Biochemist: The target is N(4)-acetylcytidine amidohydrolase from Gammaproteobacteria, possibly just one domain of it: MYSCITFFQRLERSILSGNKTATIRDKSDSHYLVGQMLDACTHEDNRKMCQIEILSIEYVTFSELNRAHANAEGLPFLFMLKWIVRKIYPTSNDLFFISFRVVTIDIL

The starting design is a 94-residue minibinder: NEEEKEIILEAKEFIREVGIPKLDILMLRKLVKRGATTYEDVMRAYNEREEELAELEEEVEEEEEELEELELSPEELKFIYNIRKGMEPYFYKI

The predicted pose of the binder on its target:
């Protein structure tokens, strides 16, 4: 069974351009391995956007989030990151900062 | 007008809810002065003119203002409202 990691379709351009190089997940979606190759798929319809390689997985608390985390998520400001993270993970304080790079882009 | 008052109230509530740092408020203010009005304007500035945001950050780091006494204009508050609205469909689902 192939592993797939999902992203909101809106994020596709920022992922493919390299502006978004990380994703923040809670423990339930943090079981990836450094060096793992994954299909990055849209959440809405499971369409493959590209393949990524996991570069690192770092534990962070919500209060430790900073501007660098936001920038890696493709966001210019920390308040944007914190608001979005709280909307997705309203009760989780223990988060995982997962860095990745784009390996292949589906062009057909 | 009443529609504008509602937008301003929602912007103020958003600022209170997320706790926007003074530095970020000052940067957002400078973006409005340069013509930004929407979430997309902020993202474009970030994605295409990253040097611009870095320059603004250095400028505002030399300035200091209290966040609880924000004298944001209606234009600035509408900008913050537009940022909030642009982020609403921004959800990760596993």
């Amino acid at each position: 069974m192939y592993s797939c990691i999902t992203f909101f379709q809106r994020l596709e351009r920022s992922i493919l351009s390299g502006n978004k190089t990380a994703t923040i997940r809670d423990k339930s979606d943090s079981h990836y391995l450094v060096g793992q190759m994954l299909d990055a798929c849209t959440h809405e319809d499971n369409r493959k956007m590209c393949q990524i390689e996991i570069l690192s997985i770092e534990y962070v608390t919500f209060s430790e989030l900073n501007r660098a985390h936001a920038n890696a998520e493709g966001l210019p400001f920390l308040f944007m990151l914190k608001w979005i993270v709280r909307k997705i993970y309203p009760t989780s304080n223990d988060l995982f900062f997962i860095s990745f790079r784009v390996v292949t882009i589906d062009i057909l | 007008n009443e529609e504008e008052k509602e937008i301003i109230l929602e912007a103020k509530e958003f600022i209170r809810e997320v706790g926007i740092p003074k530095l970020d408020i000052l940067m957002l203010r400078k973006l409005v002065k340069r013509g930004a009005t929407t979430y997309e304007d902020v993202m474009r500035a970030y994605n295409e003119r990253e040097e611009e945001l870095a320059e603004l950050e250095e400028e505002v780091e030399e300035e200091e203002e209290e966040l609880e006494e924000l004298e944001l204009s209606p234009e600035e508050l509408k900008f913050i409202y537009n940022i909030r609205k642009g982020m609403e469909p921004y959800f990760y689902k596993i």

How does it sit?

Structural biologist: Every structure here, and every gain, loss or lack of change, is a computational estimate rather than a measurement. The binder's helices cover a largely hydrophobic surface formed by the target's P76, F77, F79, M80, W83 and I84. Around it, binder D24 and E57 form salt bridges with target R67, while the binder's fifth helix and tail reach target R10, L11 and H43.

Biochemist: What does I20W/V42G do?

Structural biologist: It is predicted to bind worse. In a binder loop, W20 rests against target F79 as isoleucine did. In helix 3, G42 loses valine's contact with target F77 and only grazes P76. Glycine removes hydrophobic surface and tends to destabilize helices, a plausible cost, though the bulky tryptophan could also contribute. The starting design remains the baseline.

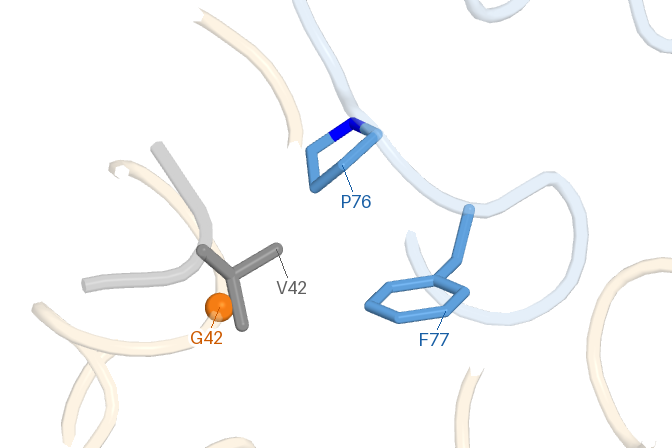
Binder swap V42G near target P76 and F77, with the old side chain gray, the new one orange and target residues blue. Dashes in these pictures mark polar contacts in a single prediction; the text counts only contacts that most of the models share.

Biochemist: What about M27R/F91Y?

Structural biologist: Predicted binding is about the same. R27, in helix 2, keeps methionine's contact with target F77, presumably through its hydrocarbon stem, but brings a positive charge near target R67. Y91, in helix 5, lies against target K87 as phenylalanine did. Both preserve the old packing, and neither is kept.

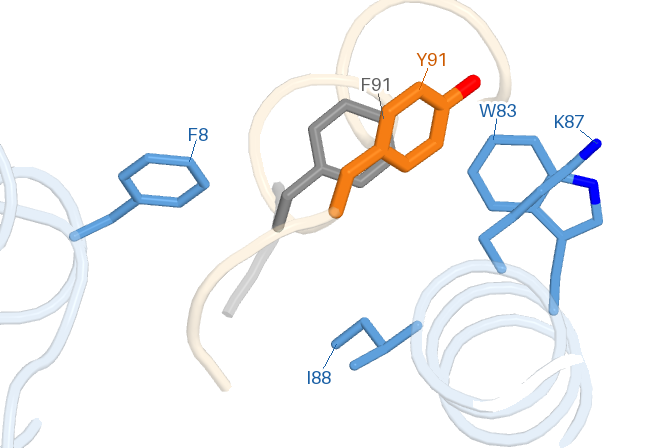
Binder swap F91Y with target F8, W83, K87 and I88.

Biochemist: And D24Y/M87L?

Structural biologist: Predicted affinity decreases. Y24, in helix 2, gives up the salt bridge to target R67, still touches F77 and F79, and adds L78. L87, in helix 5, retains target M80 and W83 but misses I84, which the longer methionine reached. Extra bulk at 24 or shorter reach at 87 could be responsible.

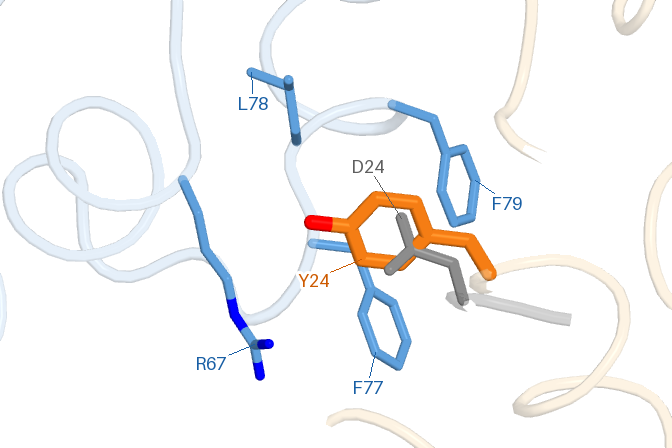
Binder swap D24Y with target R67, F77, L78 and F79.

Biochemist: How does Y46W/F91M fare?

Structural biologist: It leaves predicted affinity essentially unchanged. In helix 3, tyrosine hydrogen-bonded to target N71 and covered G74, L75 and P76. W46 lies along all four and bonds to the G74 backbone instead. M91 trades target K87 for L11. These look like even exchanges, and the baseline stands.

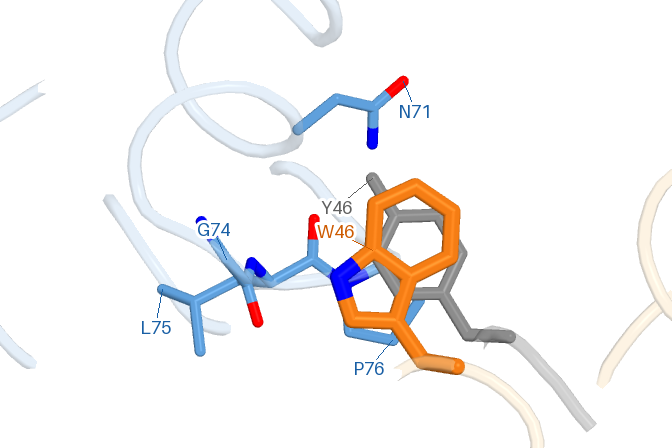
Binder swap Y46W with target N71, G74, L75 and P76.

Biochemist: What happens with M43L/L53D?

Structural biologist: That pair is computed to be unfavorable. Binder M43, in helix 3, sat against target P76, which leucine scarcely reaches. In helix 4, L53 brushed the same proline, and aspartate makes no lasting contact. Both swaps withdraw nonpolar surface from that ring, which may explain the decline. Binder L28 also loses target F79.

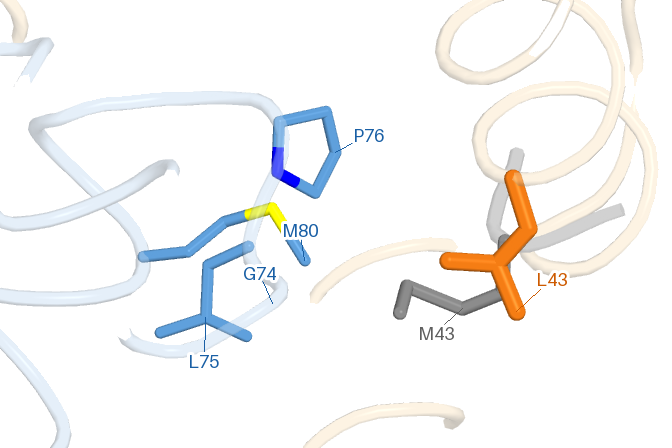
Binder swap M43L with target G74, L75, P76 and M80.

Biochemist: What does the step with L23F/E50L show?

Structural biologist: There is no appreciable change in predicted binding. In helix 2, F23 meets target R67, where leucine had no regular partner, while binder E57 loses its salt bridge to that arginine. The gain and loss may cancel. Position 50, in helix 4, only skims target N19 either way.

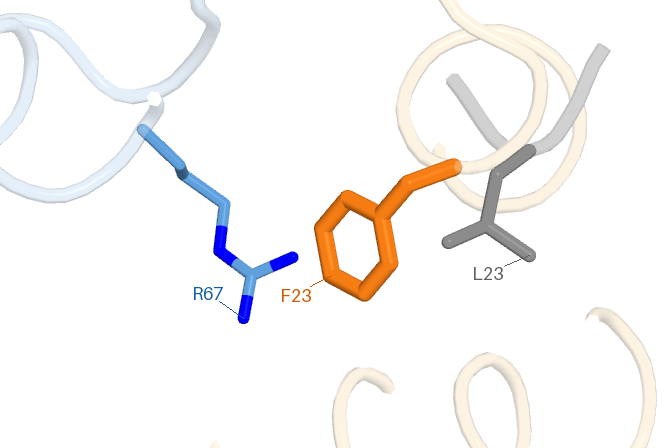
Binder swap L23F with target R67.

Biochemist: And L23A/F91S?

Structural biologist: Predicted affinity holds steady. A23 just brushes target R67, and S91 still touches target K87 without an aromatic ring. Some contacts elsewhere come and go, including the loss of binder G86's backbone hydrogen bond to target R10. Neither swapped position seems to need a large side chain.

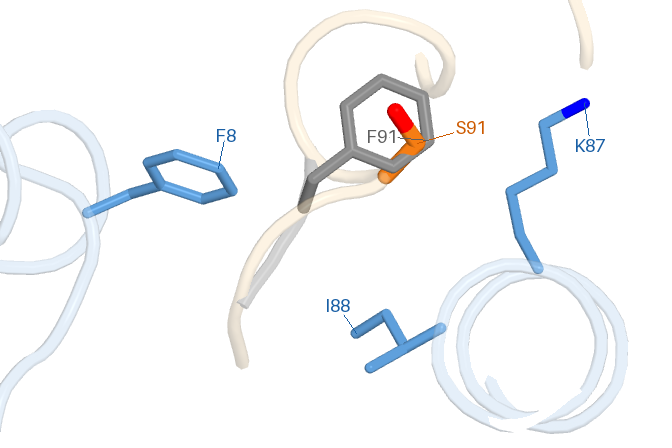
Binder swap F91S with target F8, K87 and I88.

Biochemist: What about F14E/V18I, in helix 1?

Structural biologist: It is predicted to bind about as well as the baseline. Both original residues lay against target F79 and W83. In a shifted pose, E14 hydrogen-bonds to target W83 and forms a salt bridge with K87, while I18 meets K82, W83 and R86. Binder I15 now covers target F79 and W83, perhaps compensating for the missing phenylalanine. The pair is not kept.

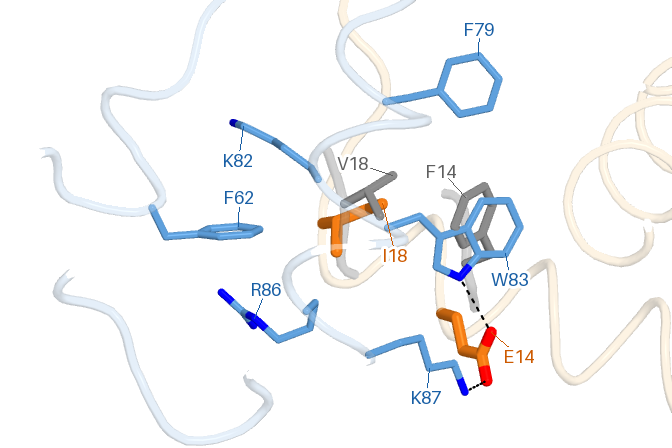
Binder swaps V18I and F14E with target F62, F79, K82, W83, R86 and K87, the old binder laid onto the new pose.

Biochemist: What does G19E/Y46K do?

Structural biologist: Predicted binding is stronger, and this becomes the baseline. K46 stretches along target N71, G74, L75 and P76 without tyrosine's hydrogen bonds, and binder I83 gains target M80. Loop position 19 has no persistent target contact before or after. The contacts don't really explain the gain, and neither swap can take the credit alone.

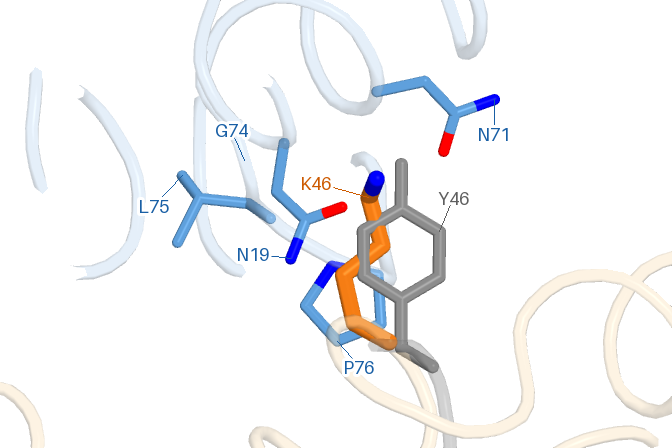
Binder swap Y46K with target N19, N71, G74, L75 and P76.

Biochemist: From there, what about L31S/Y92W?

Structural biologist: Predicted affinity is lower. In helix 2, S31 loses leucine's contact with target F77. In helix 5, W92 keeps target F8 but loses H43, which tyrosine touches in this baseline. Binder K46 gains hydrogen bonds, but L28 loses target F79 and E57 its salt bridge. Thinner coverage of the target's aromatic rings is one possible cause.

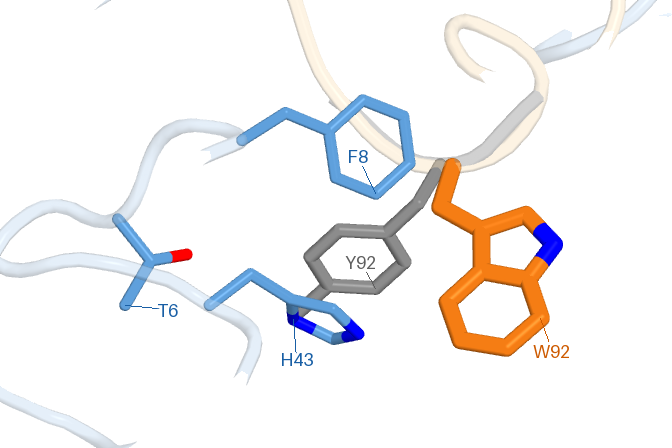
Binder swap Y92W with target T6, F8 and H43.

Biochemist: And E50L/F91Y?

Structural biologist: The computed effect is neutral. L50 settles more closely against target N19 than glutamate did. Y91 leaves target W83 and K87, both touched by the baseline's phenylalanine, and only grazes F8. Position 91 again appears tolerant, and neither swap is carried forward.

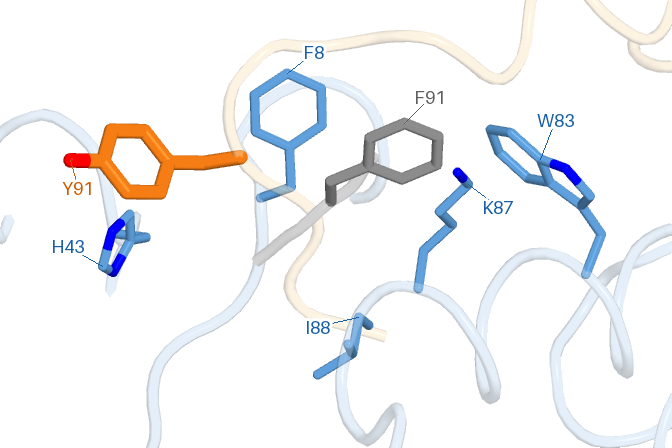
Binder swap F91Y with target F8, H43, W83, K87 and I88.

Biochemist: How does D24L/M43L come out?

Structural biologist: It is predicted to bind far worse. The variant cannot be placed reliably, so its contacts are unknown. In the baseline, D24 pairs with target R67, touches F77 and F79 and hydrogen-bonds to the F79 backbone, while M43 covers target L75 and P76. Leucine's side chain cannot make those polar bonds, and M43L appeared in an earlier unfavorable pair, so both are suspects.

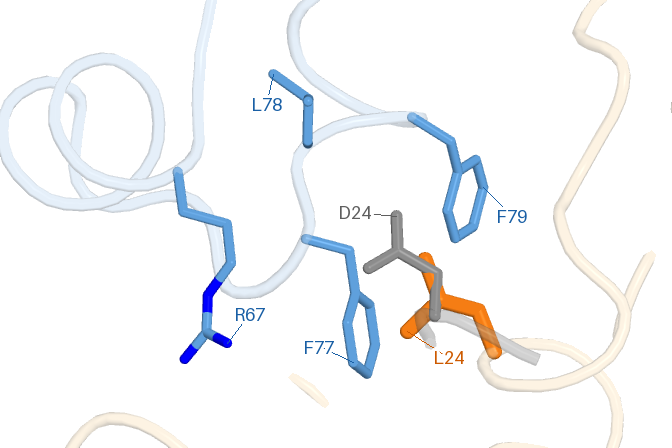
Binder swap D24L with target R67, F77, L78 and F79.

Biochemist: What about D24N/K93R?

Structural biologist: Predicted affinity increases, and both swaps join the baseline. N24 stays against target F77 and F79 without the salt bridge or backbone hydrogen bond, so neither is indispensable. Across the variants at 24, a small polar side chain seems to matter more than charge. In the tail, R93 gives up lysine's salt bridge to target D29 and lies against F8, still near the positive R25. Arginine's flat end suits aromatic rings, which may help, but the two swaps are not separated.

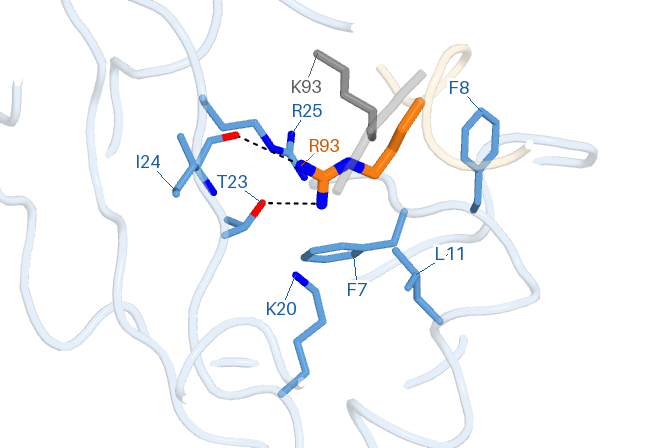
Binder swap K93R with target F7, F8, L11, K20, T23, I24 and R25.

Biochemist: What follows from G86Y/R93I?

Structural biologist: Predicted binding is weaker. Y86, in helix 5, keeps the backbone hydrogen bond to target R10 and adds side-chain contact there. I93 leaves target F8 for F7, and binder M43 and K46 lose target L75 and N71, respectively. Removing arginine may be costly, or a ring replacing glycine may disturb the fit.

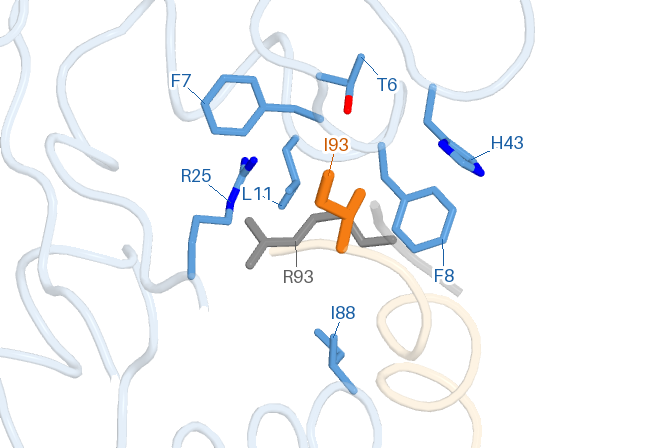
Binder swap R93I with target T6, F7, F8, L11, R25, H43 and I88.

Biochemist: And V18I/K46Y?

Structural biologist: Predicted affinity stays roughly level, so the baseline is retained. I18 keeps target W83 and exchanges F79 for K82. Y46 hydrogen-bonds to target N71, as lysine does in this baseline, and covers the same G74 to P76 stretch. Binder E40 gains a salt bridge to target R10. Restoring tyrosine at no net cost cautions against crediting lysine alone for the earlier gain.

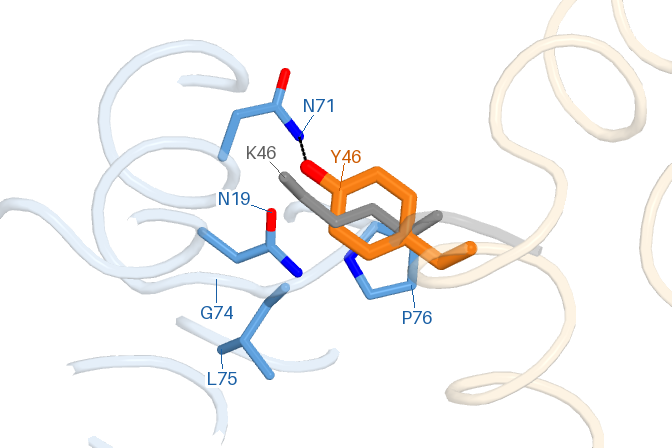
Binder swap K46Y with target N19, N71, G74, L75 and P76.

Biochemist: What does Y39K/I94L do?

Structural biologist: Predicted affinity decreases sharply, and no dependable arrangement emerges. In the baseline, Y39 in helix 3 rests on target M80, whereas the terminal I94 only skims target R25. Putting a charge in place of a ring beside that methionine seems the likelier problem, though this is an inference.

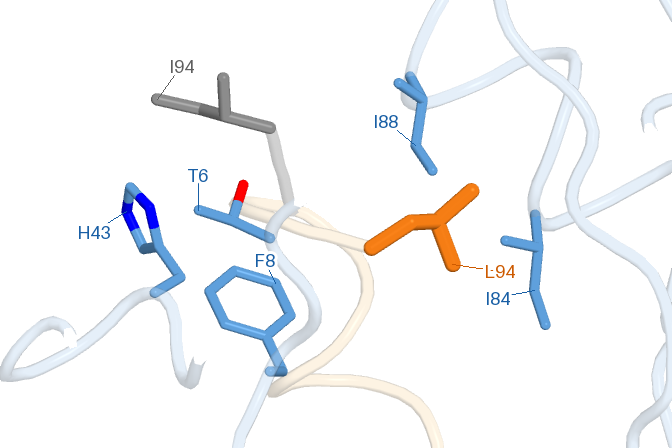
Binder swap I94L with target T6, F8, H43, I84 and I88, the variant laid onto the earlier design's pose.

Biochemist: What about F14L/P21L?

Structural biologist: It is computed to be highly unfavorable, and the binder's placement is uncertain. Baseline F14 lies against target F79 and W83, while P21 just brushes F79. Since glutamate was tolerated at 14 alongside V18I, the ring is not always required. Losing a proline that may shape the binder's loop could matter as much.

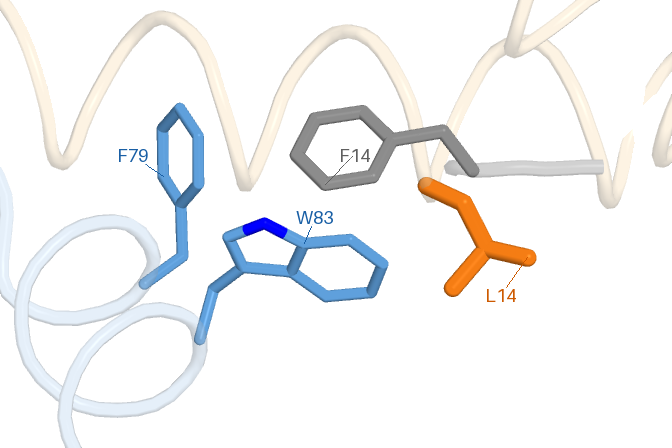
Binder swap F14L with target F79 and W83, the variant laid onto the earlier design's pose.

Biochemist: And R84Q/G86S, both in helix 5?

Structural biologist: Predicted binding is much weaker. Q84 still touches target W83, but S86 loses glycine's backbone hydrogen bond to target R10. Farther away, binder F14, V42 and M43 lose target F79, F77 and L75, respectively. The hydrogen bond also disappeared in a neutral step, so a broader loosening of the fit is the more plausible explanation.

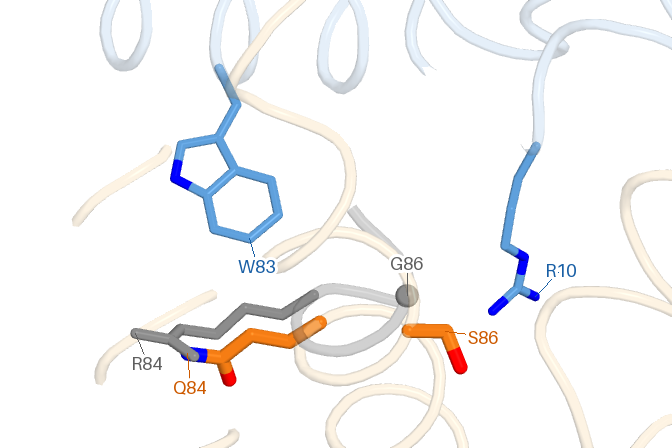
Binder swaps R84Q and G86S with target R10 and W83.

Biochemist: What happens with R93Q/I94L?

Structural biologist: This variant is predicted to bind worse. Q93 keeps target F8 and hydrogen-bonds to T6. In a shifted pose, L94, replacing a residue that hardly reached the target, makes backbone hydrogen bonds to target K20 and T23 and touches E73 and I84. These added contacts don't explain the decline, although both steps that remove R93 are computed to be unfavorable.

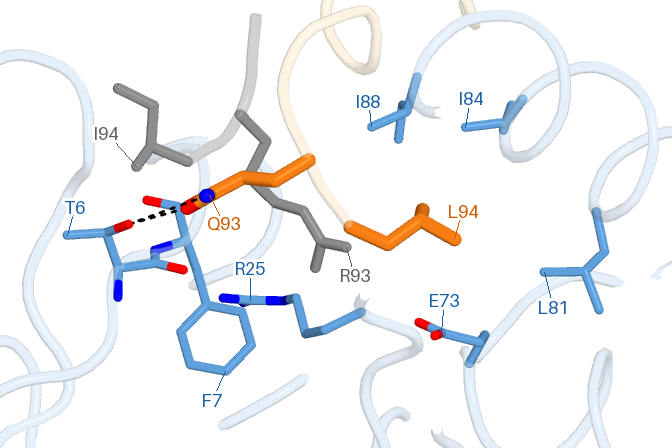
Binder swaps I94L and R93Q with target T6, F7, R25, E73, L81, I84 and I88, the old binder laid onto the new pose.

Biochemist: Which design comes out best overall?

Structural biologist: The one carrying G19E/D24N/Y46K/K93R, which has a confidently modelled interface and is predicted to bind far better than the start: NEEEKEIILEAKEFIREVEIPKLNILMLRKLVKRGATTYEDVMRAKNEREEELAELEEEVEEEEEELEELELSPEELKFIYNIRKGMEPYFYRI

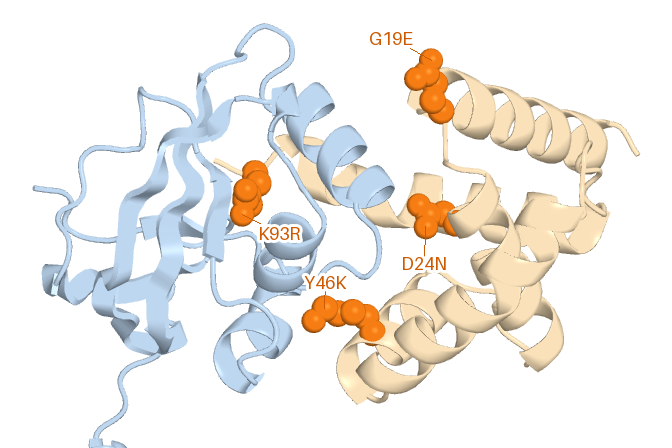
The whole final complex, with the target pale blue, the binder pale orange and side chains that differ from the start as orange spheres.

Biochemist: So what does this target want from a binder?

Structural biologist: The predictions favor broad nonpolar coverage of the target's P76 to I84 stretch. Binder F14, V18 and I20 cover target F79, the first two also reaching W83. Binder M27, L28 and V42 surround target F77, M43 covers target L75 and P76, Y39 meets target M80, and M87 spans target M80, W83 and I84.

At the edges, they favor a small polar residue at binder position 24, a long or aromatic one at 46 along target N71 to P76, and arginine at 93 beside target F8. Binder E19 belongs to the best design without a clear contact role, and positions 23, 50 and 91 appear tolerant.

They disfavor large hydrophobic residues at binder position 24, leucine in place of M43 or M87, trimming L31 or V42, putting a charge at 39 or 53, and replacing P21 or G86. Every swap came with a partner, so these preferences remain inferences.